Design review of a minibinder against a DUF2384 domain-containing protein

The target was a DUF2384 domain-containing protein from a Gammaproteobacteria bacterium.

Its sequence, which may represent one domain of the protein, was: MVGYQDVLALLGGRAAVGKGVKTVADLDAAVSAGLPRAALDHVVEYAAPPAERAKLRNRVVPRASYQRRRRLSAAHSAATERLARVAAMARWVWEDDQKARQFLWRTHPELGGRRPIDVALTELGAREVEEILARGIHGLPV

The starting design was a helical minibinder of 64 residues: SKEERNRRKFEKALEKARKAVRKGKKPSEKEIKELLRAYKKEFGFDDLSDLFKFMALLKEVMKQ

Computed backbone of the complex, before any changes:
């Protein structure tokens, strides 16, 4: 099961996010306060092949905002965390980084022919992808 | 053979999860992960249909 620690790792760990992050509530507070932009760099580096990283980053945070600020807005931090959570769940399910990325970048009938990486860029889309990965007819731990 | 080893590993992981449920507990996260790993080796695991099949198995384990 994916916990806050798995999400934190993809955000760059306590070194990037903050040494005080020891619980789900701490991670939520850090996101609400604004993640460092390096957290987005870490997520994108995991979730995307090299050629796609800059494009994905710019879809999460506009380039001008990213370049101007070392800390992300609360809204951009939330988007970053959602992407990290989807990626962490894919990593948990496949336990193979290459297969997890293939899942993220391929189309799936269960997503109406869309790619998880594109769907996860909105709050509702990320929830949809998470539910599919976590869905086991109420068989998996909530 | 490799196939026999994979099947034996899967059956062992499955029985471990079933024992937890018989004791009135949920399988631990570690036990679920071991079952998933053994499932992957025995049956392959490439797409979402495989994930749904595994989750159906896990649901069956939880119901007994």

The site lay mainly on target helices, with Trp92, Val93, Trp94, Lys99 and Phe103 in one stretch and residues from Ile132 to His138 in another. Loops supplied Met1, Glu95, His108, Glu110, Gly139, Leu140 and Val142. All structures and binding outcomes here were computed, and none was measured.

Step 1 made the substitution Lys63Ser near the end of the binder's third helix. The starting design could not be placed reliably on the target, so the lysine had no assignable partners. The predicted hold on the target stayed about as it was, and the start remained the running best. Ser63 found no consistent contact, suggesting that this position lay outside the interface.

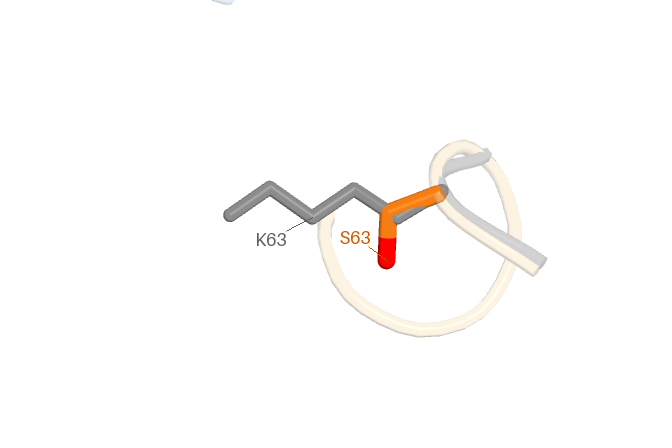
Lys63Ser with the old binder laid onto the new pose, the old side chain gray and the new one orange; target residues, blue in close-ups, are too distant to appear. Dashes in these pictures mark polar contacts in a single prediction; some don't hold up in repeat predictions, and the text doesn't count them.

Step 2 tried Leu51Ala, earlier in the third helix, where the leucine's contacts were likewise unknown. With Leu51Ala in place, the binder was predicted to underperform the running best. It still lacked a dependable pose, so no contact explained the result, although alanine offers less nonpolar surface to bury.

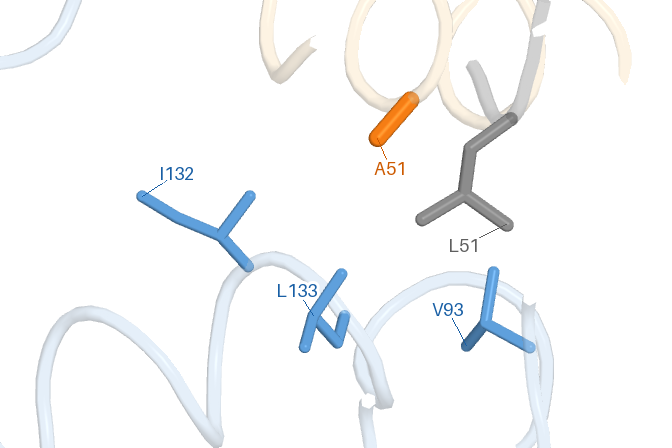
Leu51Ala with target residues Val93, Ile132 and Leu133.

Step 3 introduced Glu29Gln in the second helix, at another residue without established partners. Against the target, the variant was predicted to perform on par with the running best and was not kept. Gln29 only grazed target Met1, and the charge at this position seemed to matter little in this background.

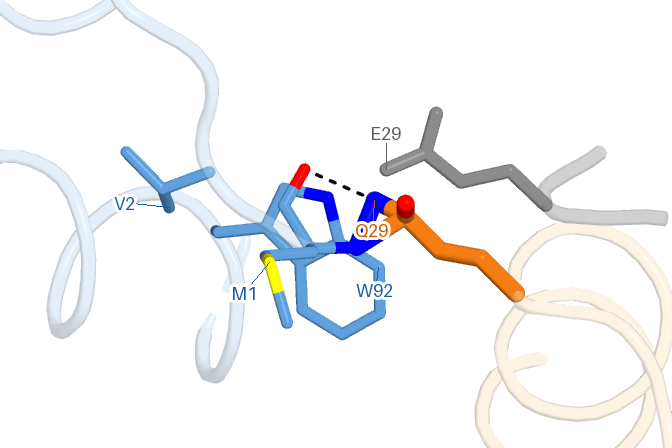
Glu29Gln with target residues Met1, Val2 and Trp92.

Step 4 made Phe45Asn in the loop between the second and third helices, where the ring's contacts were undefined. After Phe45Asn, the binder was expected to bind more loosely than the running best. Its placement stayed uncertain, so the loss of a useful hydrophobic group was only a possible explanation.

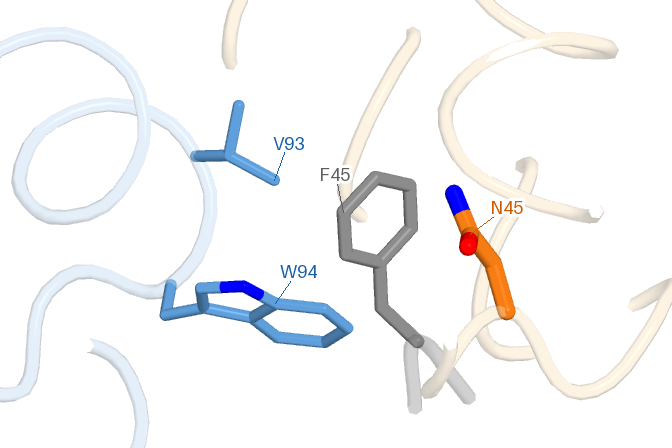
Phe45Asn with target residues Val93 and Trp94.

Step 5 tried Met55Ser in the third helix, again with no reliable picture of what the old residue touched. Predicted binding improved greatly, and the variant became the running best. The binder now took a defined pose, with Ser55 lying against target Gly136 and hydrogen bonding to the backbone of target Arg135. Glycine leaves the main chain exposed, and a small hydroxyl side chain probably allowed a close approach that methionine had obstructed.

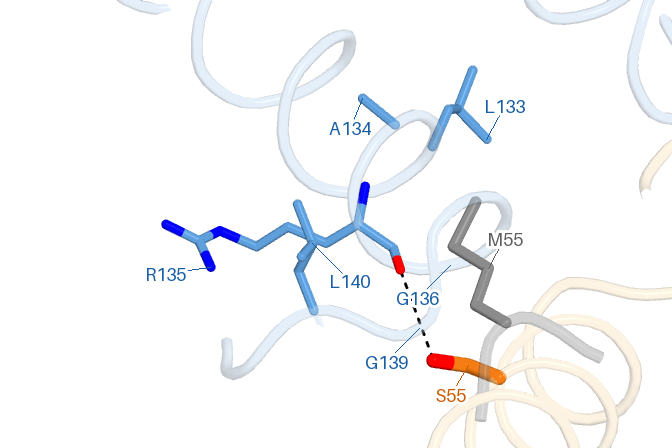
Met55Ser with target residues including Arg135, Gly136 and Gly139.

Step 6 introduced Leu51Gln. In the running best, Leu51 nestled against target Val93, Leu133 and Gly136. For this variant, modelled binding deteriorated sharply, and the binder could no longer be placed with confidence. A polar amide was probably a poor fit for that nonpolar patch. Together with the earlier alanine result, this suggested that the position needed both bulk and hydrophobicity.

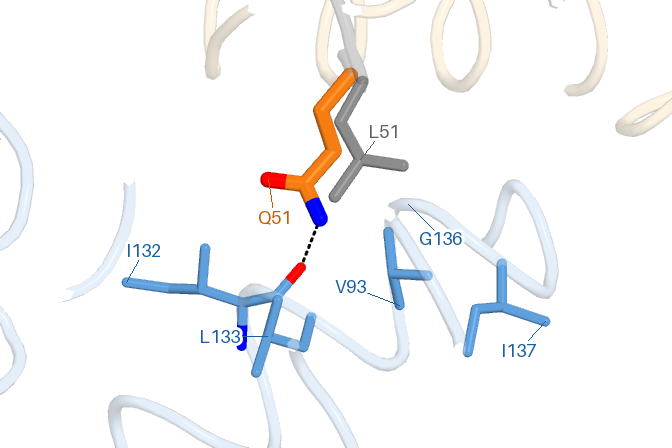
Leu51Gln with target residues Val93, Ile132, Leu133, Gly136 and Ile137.

Step 7 made Lys59Gln in the third helix, where the lysine only brushed target Gly139. The substitution left the predicted hold tighter, and it joined Met55Ser in the running best. Gln59 settled against Gly139, while binder Glu29 lost its packing with target Trp92. A neutral side chain may have been easier than a charged one to bring against this uncharged loop.

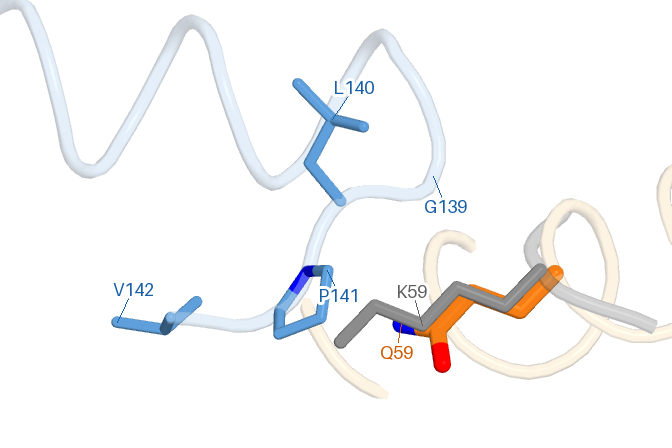
Lys59Gln with target residues Gly139, Leu140, Pro141 and Val142.

Step 8 tried Leu48Phe at the start of the third helix, where the leucine sat among target Phe103, His108, Glu110 and Ile132. With Leu48Phe in place, the binder fell far short of the running best in the prediction. The ring kept those partners and reached target Leu111 and Leu133, and binder residues 29, 36 and 45 also gained contacts, but binder Leu51 lost target Val93. The contacts did not readily explain so large a drop, though the ring may have crowded the pocket.

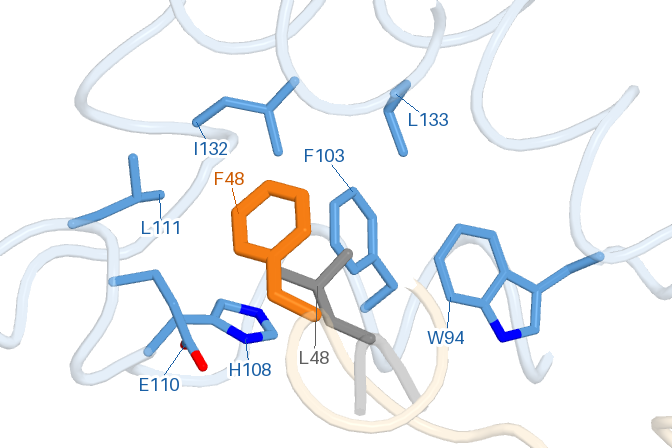
Leu48Phe with target residues including Phe103, His108, Glu110, Leu111 and Ile132.

Step 9 introduced Phe45Glu, replacing a loop residue that now rested on target Val93 and Trp94. The variant was predicted to perform far worse than the running best. Glu45 made no lasting contact, binder Lys40 lost its packing with target Trp94 and its salt bridge to target Glu95, and binder Arg37 no longer packed against Glu95. Gains at binder Glu29, Asp46 and Ser55 did not compensate. Given the asparagine result too, the ring probably anchored the loop in a way that polar side chains could not.

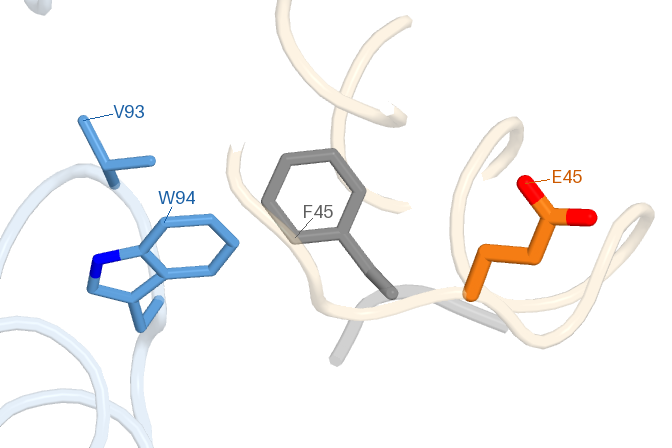
Phe45Glu with target residues Val93 and Trp94.

Step 10 made Leu36Ala in the second helix, where the leucine had only glancing contact with target Trp92 and Val93. After Leu36Ala, the binder was expected to bind much more loosely. Ala36 just reached target Ile137, binder Lys40 lost its packing with target Trp94, and binder Glu29 traded packing against target Met1 for a hydrogen bond to target His138. The leucine's light contacts hardly accounted for this, but it may have filled space that supported its neighbours.

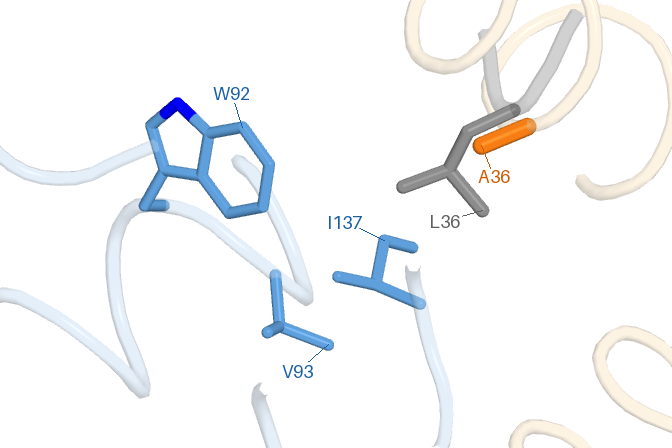
Leu36Ala with target residues Trp92, Val93 and Ile137.

Step 11 tried Leu48Asn, at the leucine enclosed by target Phe103, His108, Glu110 and Ile132. Computed binding worsened greatly. Asn48 stayed against Phe103 and His108 and hydrogen bonded to the histidine, but gave up Glu110 and Ile132. Binder Leu51 came away from target Val93, Leu133 and Ile137, although binder Leu36 and Leu58 gained packing. With both a larger ring and a polar amide disfavoured, the pocket appeared to select for leucine's shape and nonpolar character.

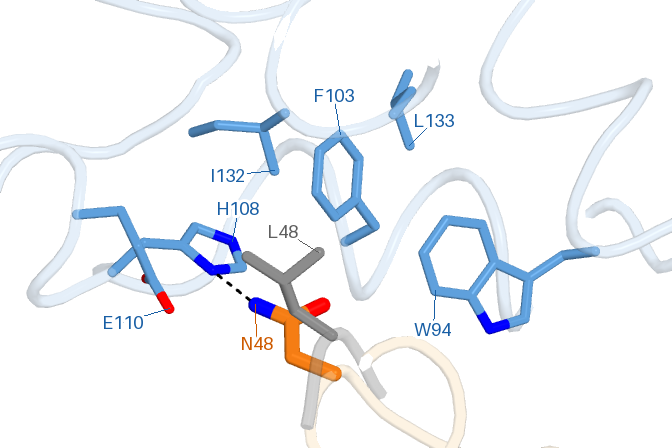
Leu48Asn with target residues including Phe103, His108, Glu110 and Ile132.

Step 12 introduced Asp47Pro in the loop just before the third helix, where the aspartate lightly touched target Trp94 and Arg106. For this variant, predicted binding deteriorated severely, and no trustworthy pose remained to show why. Aspartate often caps the start of a helix, so proline may have removed a cap or forced the loop into an unsuitable shape.

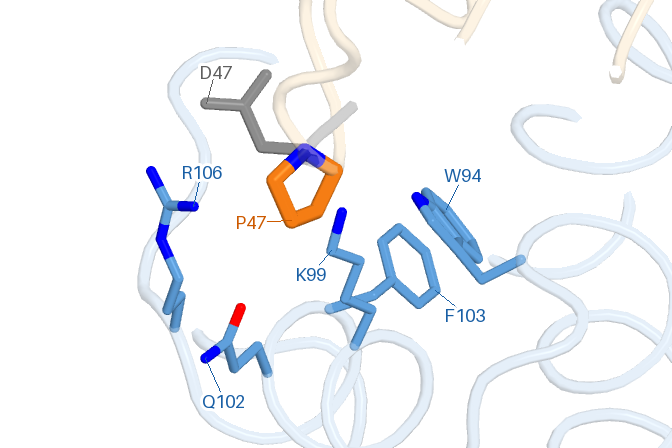
Asp47Pro with target residues Trp94, Lys99, Gln102, Phe103 and Arg106.

Step 13 made Phe54Leu in the third helix, where the ring lay against target Ile137. The substitution left the modelled hold far looser than that of the running best. The pose shifted, bringing Leu54 onto target Leu140, binder Ile32 and Leu36 onto target Pro141, and binder Phe52 onto target Arg135. Binder Glu29 lost target Met1, and binder Lys33 lost its hydrogen bond to target Trp92. The ring probably helped keep the binder in register.

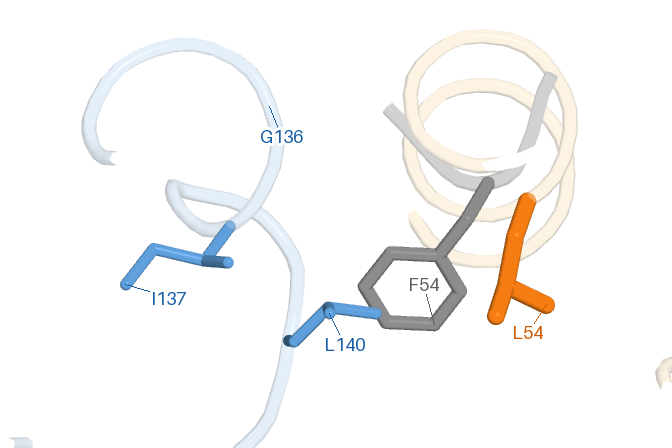
Phe54Leu with target residues Gly136, Ile137 and Leu140.

Step 14 tried Leu58Met, one turn further along, where the leucine lay against target His138 and Gly139. With Leu58Met in place, the binder was predicted to outperform the running best, and the substitution was carried forward. Met58 only skimmed target Ile137, His138 and Gly139, while binder Leu36 gained packing with Ile137 and binder Leu51 lost target Val93. The methionine's own contacts did not explain the gain, but its flexible, unbranched chain may have let neighbouring residues settle better.

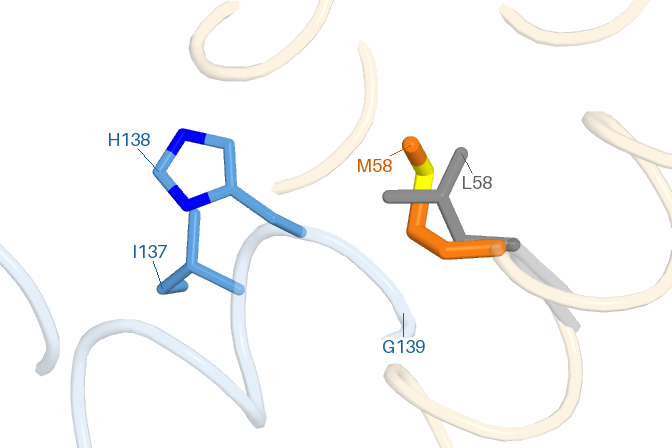
Leu58Met with target residues Ile137, His138 and Gly139.

Step 15 introduced Gln59Tyr, where the glutamine rested on target Gly139. The variant was computed to perform about as well as the running best, and glutamine was retained. Tyr59 met the same glycine and added no new partner. This fitted the idea that shedding lysine's charge had mattered more than the shape of its replacement.

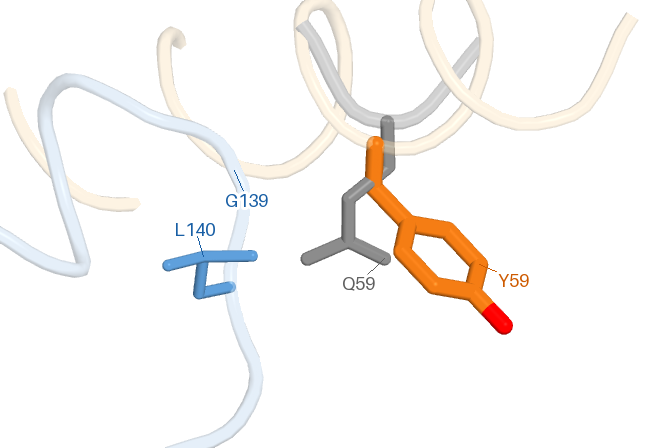
Gln59Tyr with target residues Gly139 and Leu140.

Step 16 made Lys33Tyr in the second helix. The lysine lay against target Trp92 and Glu95, hydrogen bonding to the backbone of the first and forming a salt bridge with the second. After Lys33Tyr, the binder was expected to bind far more loosely. Tyr33 still touched Trp92 and hydrogen bonded to Glu95, but the salt bridge and backbone bond were gone. Binder Lys40 and Ser55 also lost hydrogen bonds to the backbones of target Trp94 and Gly136, respectively. New packing by binder Glu29, Ile32 and Leu51 apparently could not replace this polar network.

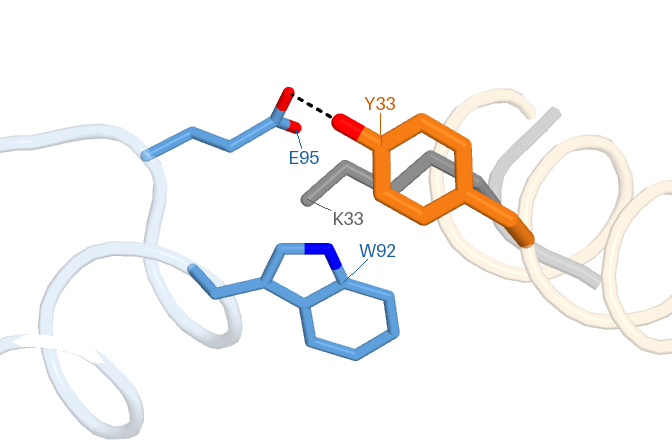
Lys33Tyr with target residues Trp92 and Glu95.

The best design overall was Met55Ser + Leu58Met + Lys59Gln, which had a confidently modelled interface and was predicted to bind far better than the start.

Its sequence was: SKEERNRRKFEKALEKARKAVRKGKKPSEKEIKELLRAYKKEFGFDDLSDLFKFSALMQEVMKQ

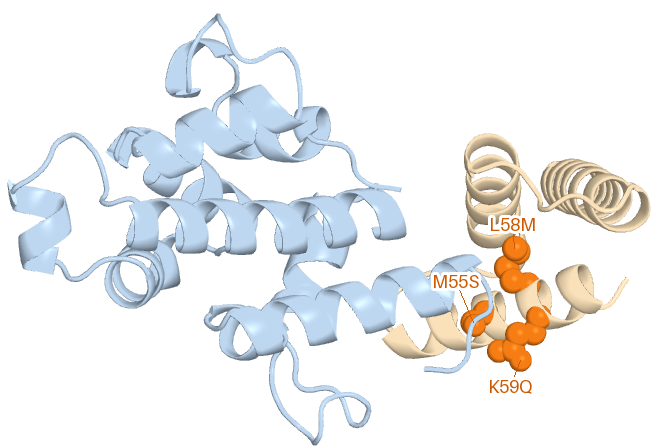
The whole final complex, with the target pale blue, the binder pale orange and the side chains that differ from the start as orange spheres.

Taken together, the predictions favoured a closely fitted hydrophobic centre, with binder Phe45 on target Val93 and Trp94, Leu48 in the pocket around target Phe103 and Ile132, Leu51 on target Leu133, Gly136 and Ile137, and Leu36 and Phe54 on target Ile137. Opposite target Gly136 they favoured a small hydrogen-bonding residue, Ser55, which bonded to that glycine's backbone in the final model. Near target Gly139 they preferred methionine to leucine at binder position 58, and a neutral residue at 59, where glutamine and tyrosine served about equally.

Around this centre, the best model placed binder Lys33, Arg37 and Lys40 in salt bridges with target Glu95, and binder Asp46 with target Lys99, although only Lys33 among these was tested. On the binder, the predictions argued against polar residues at 45, 48 and 51, smaller side chains at 36, 51 and 54, extra bulk at 48 and 55, proline at 47, and exchanging the charge at 33 for an aromatic ring.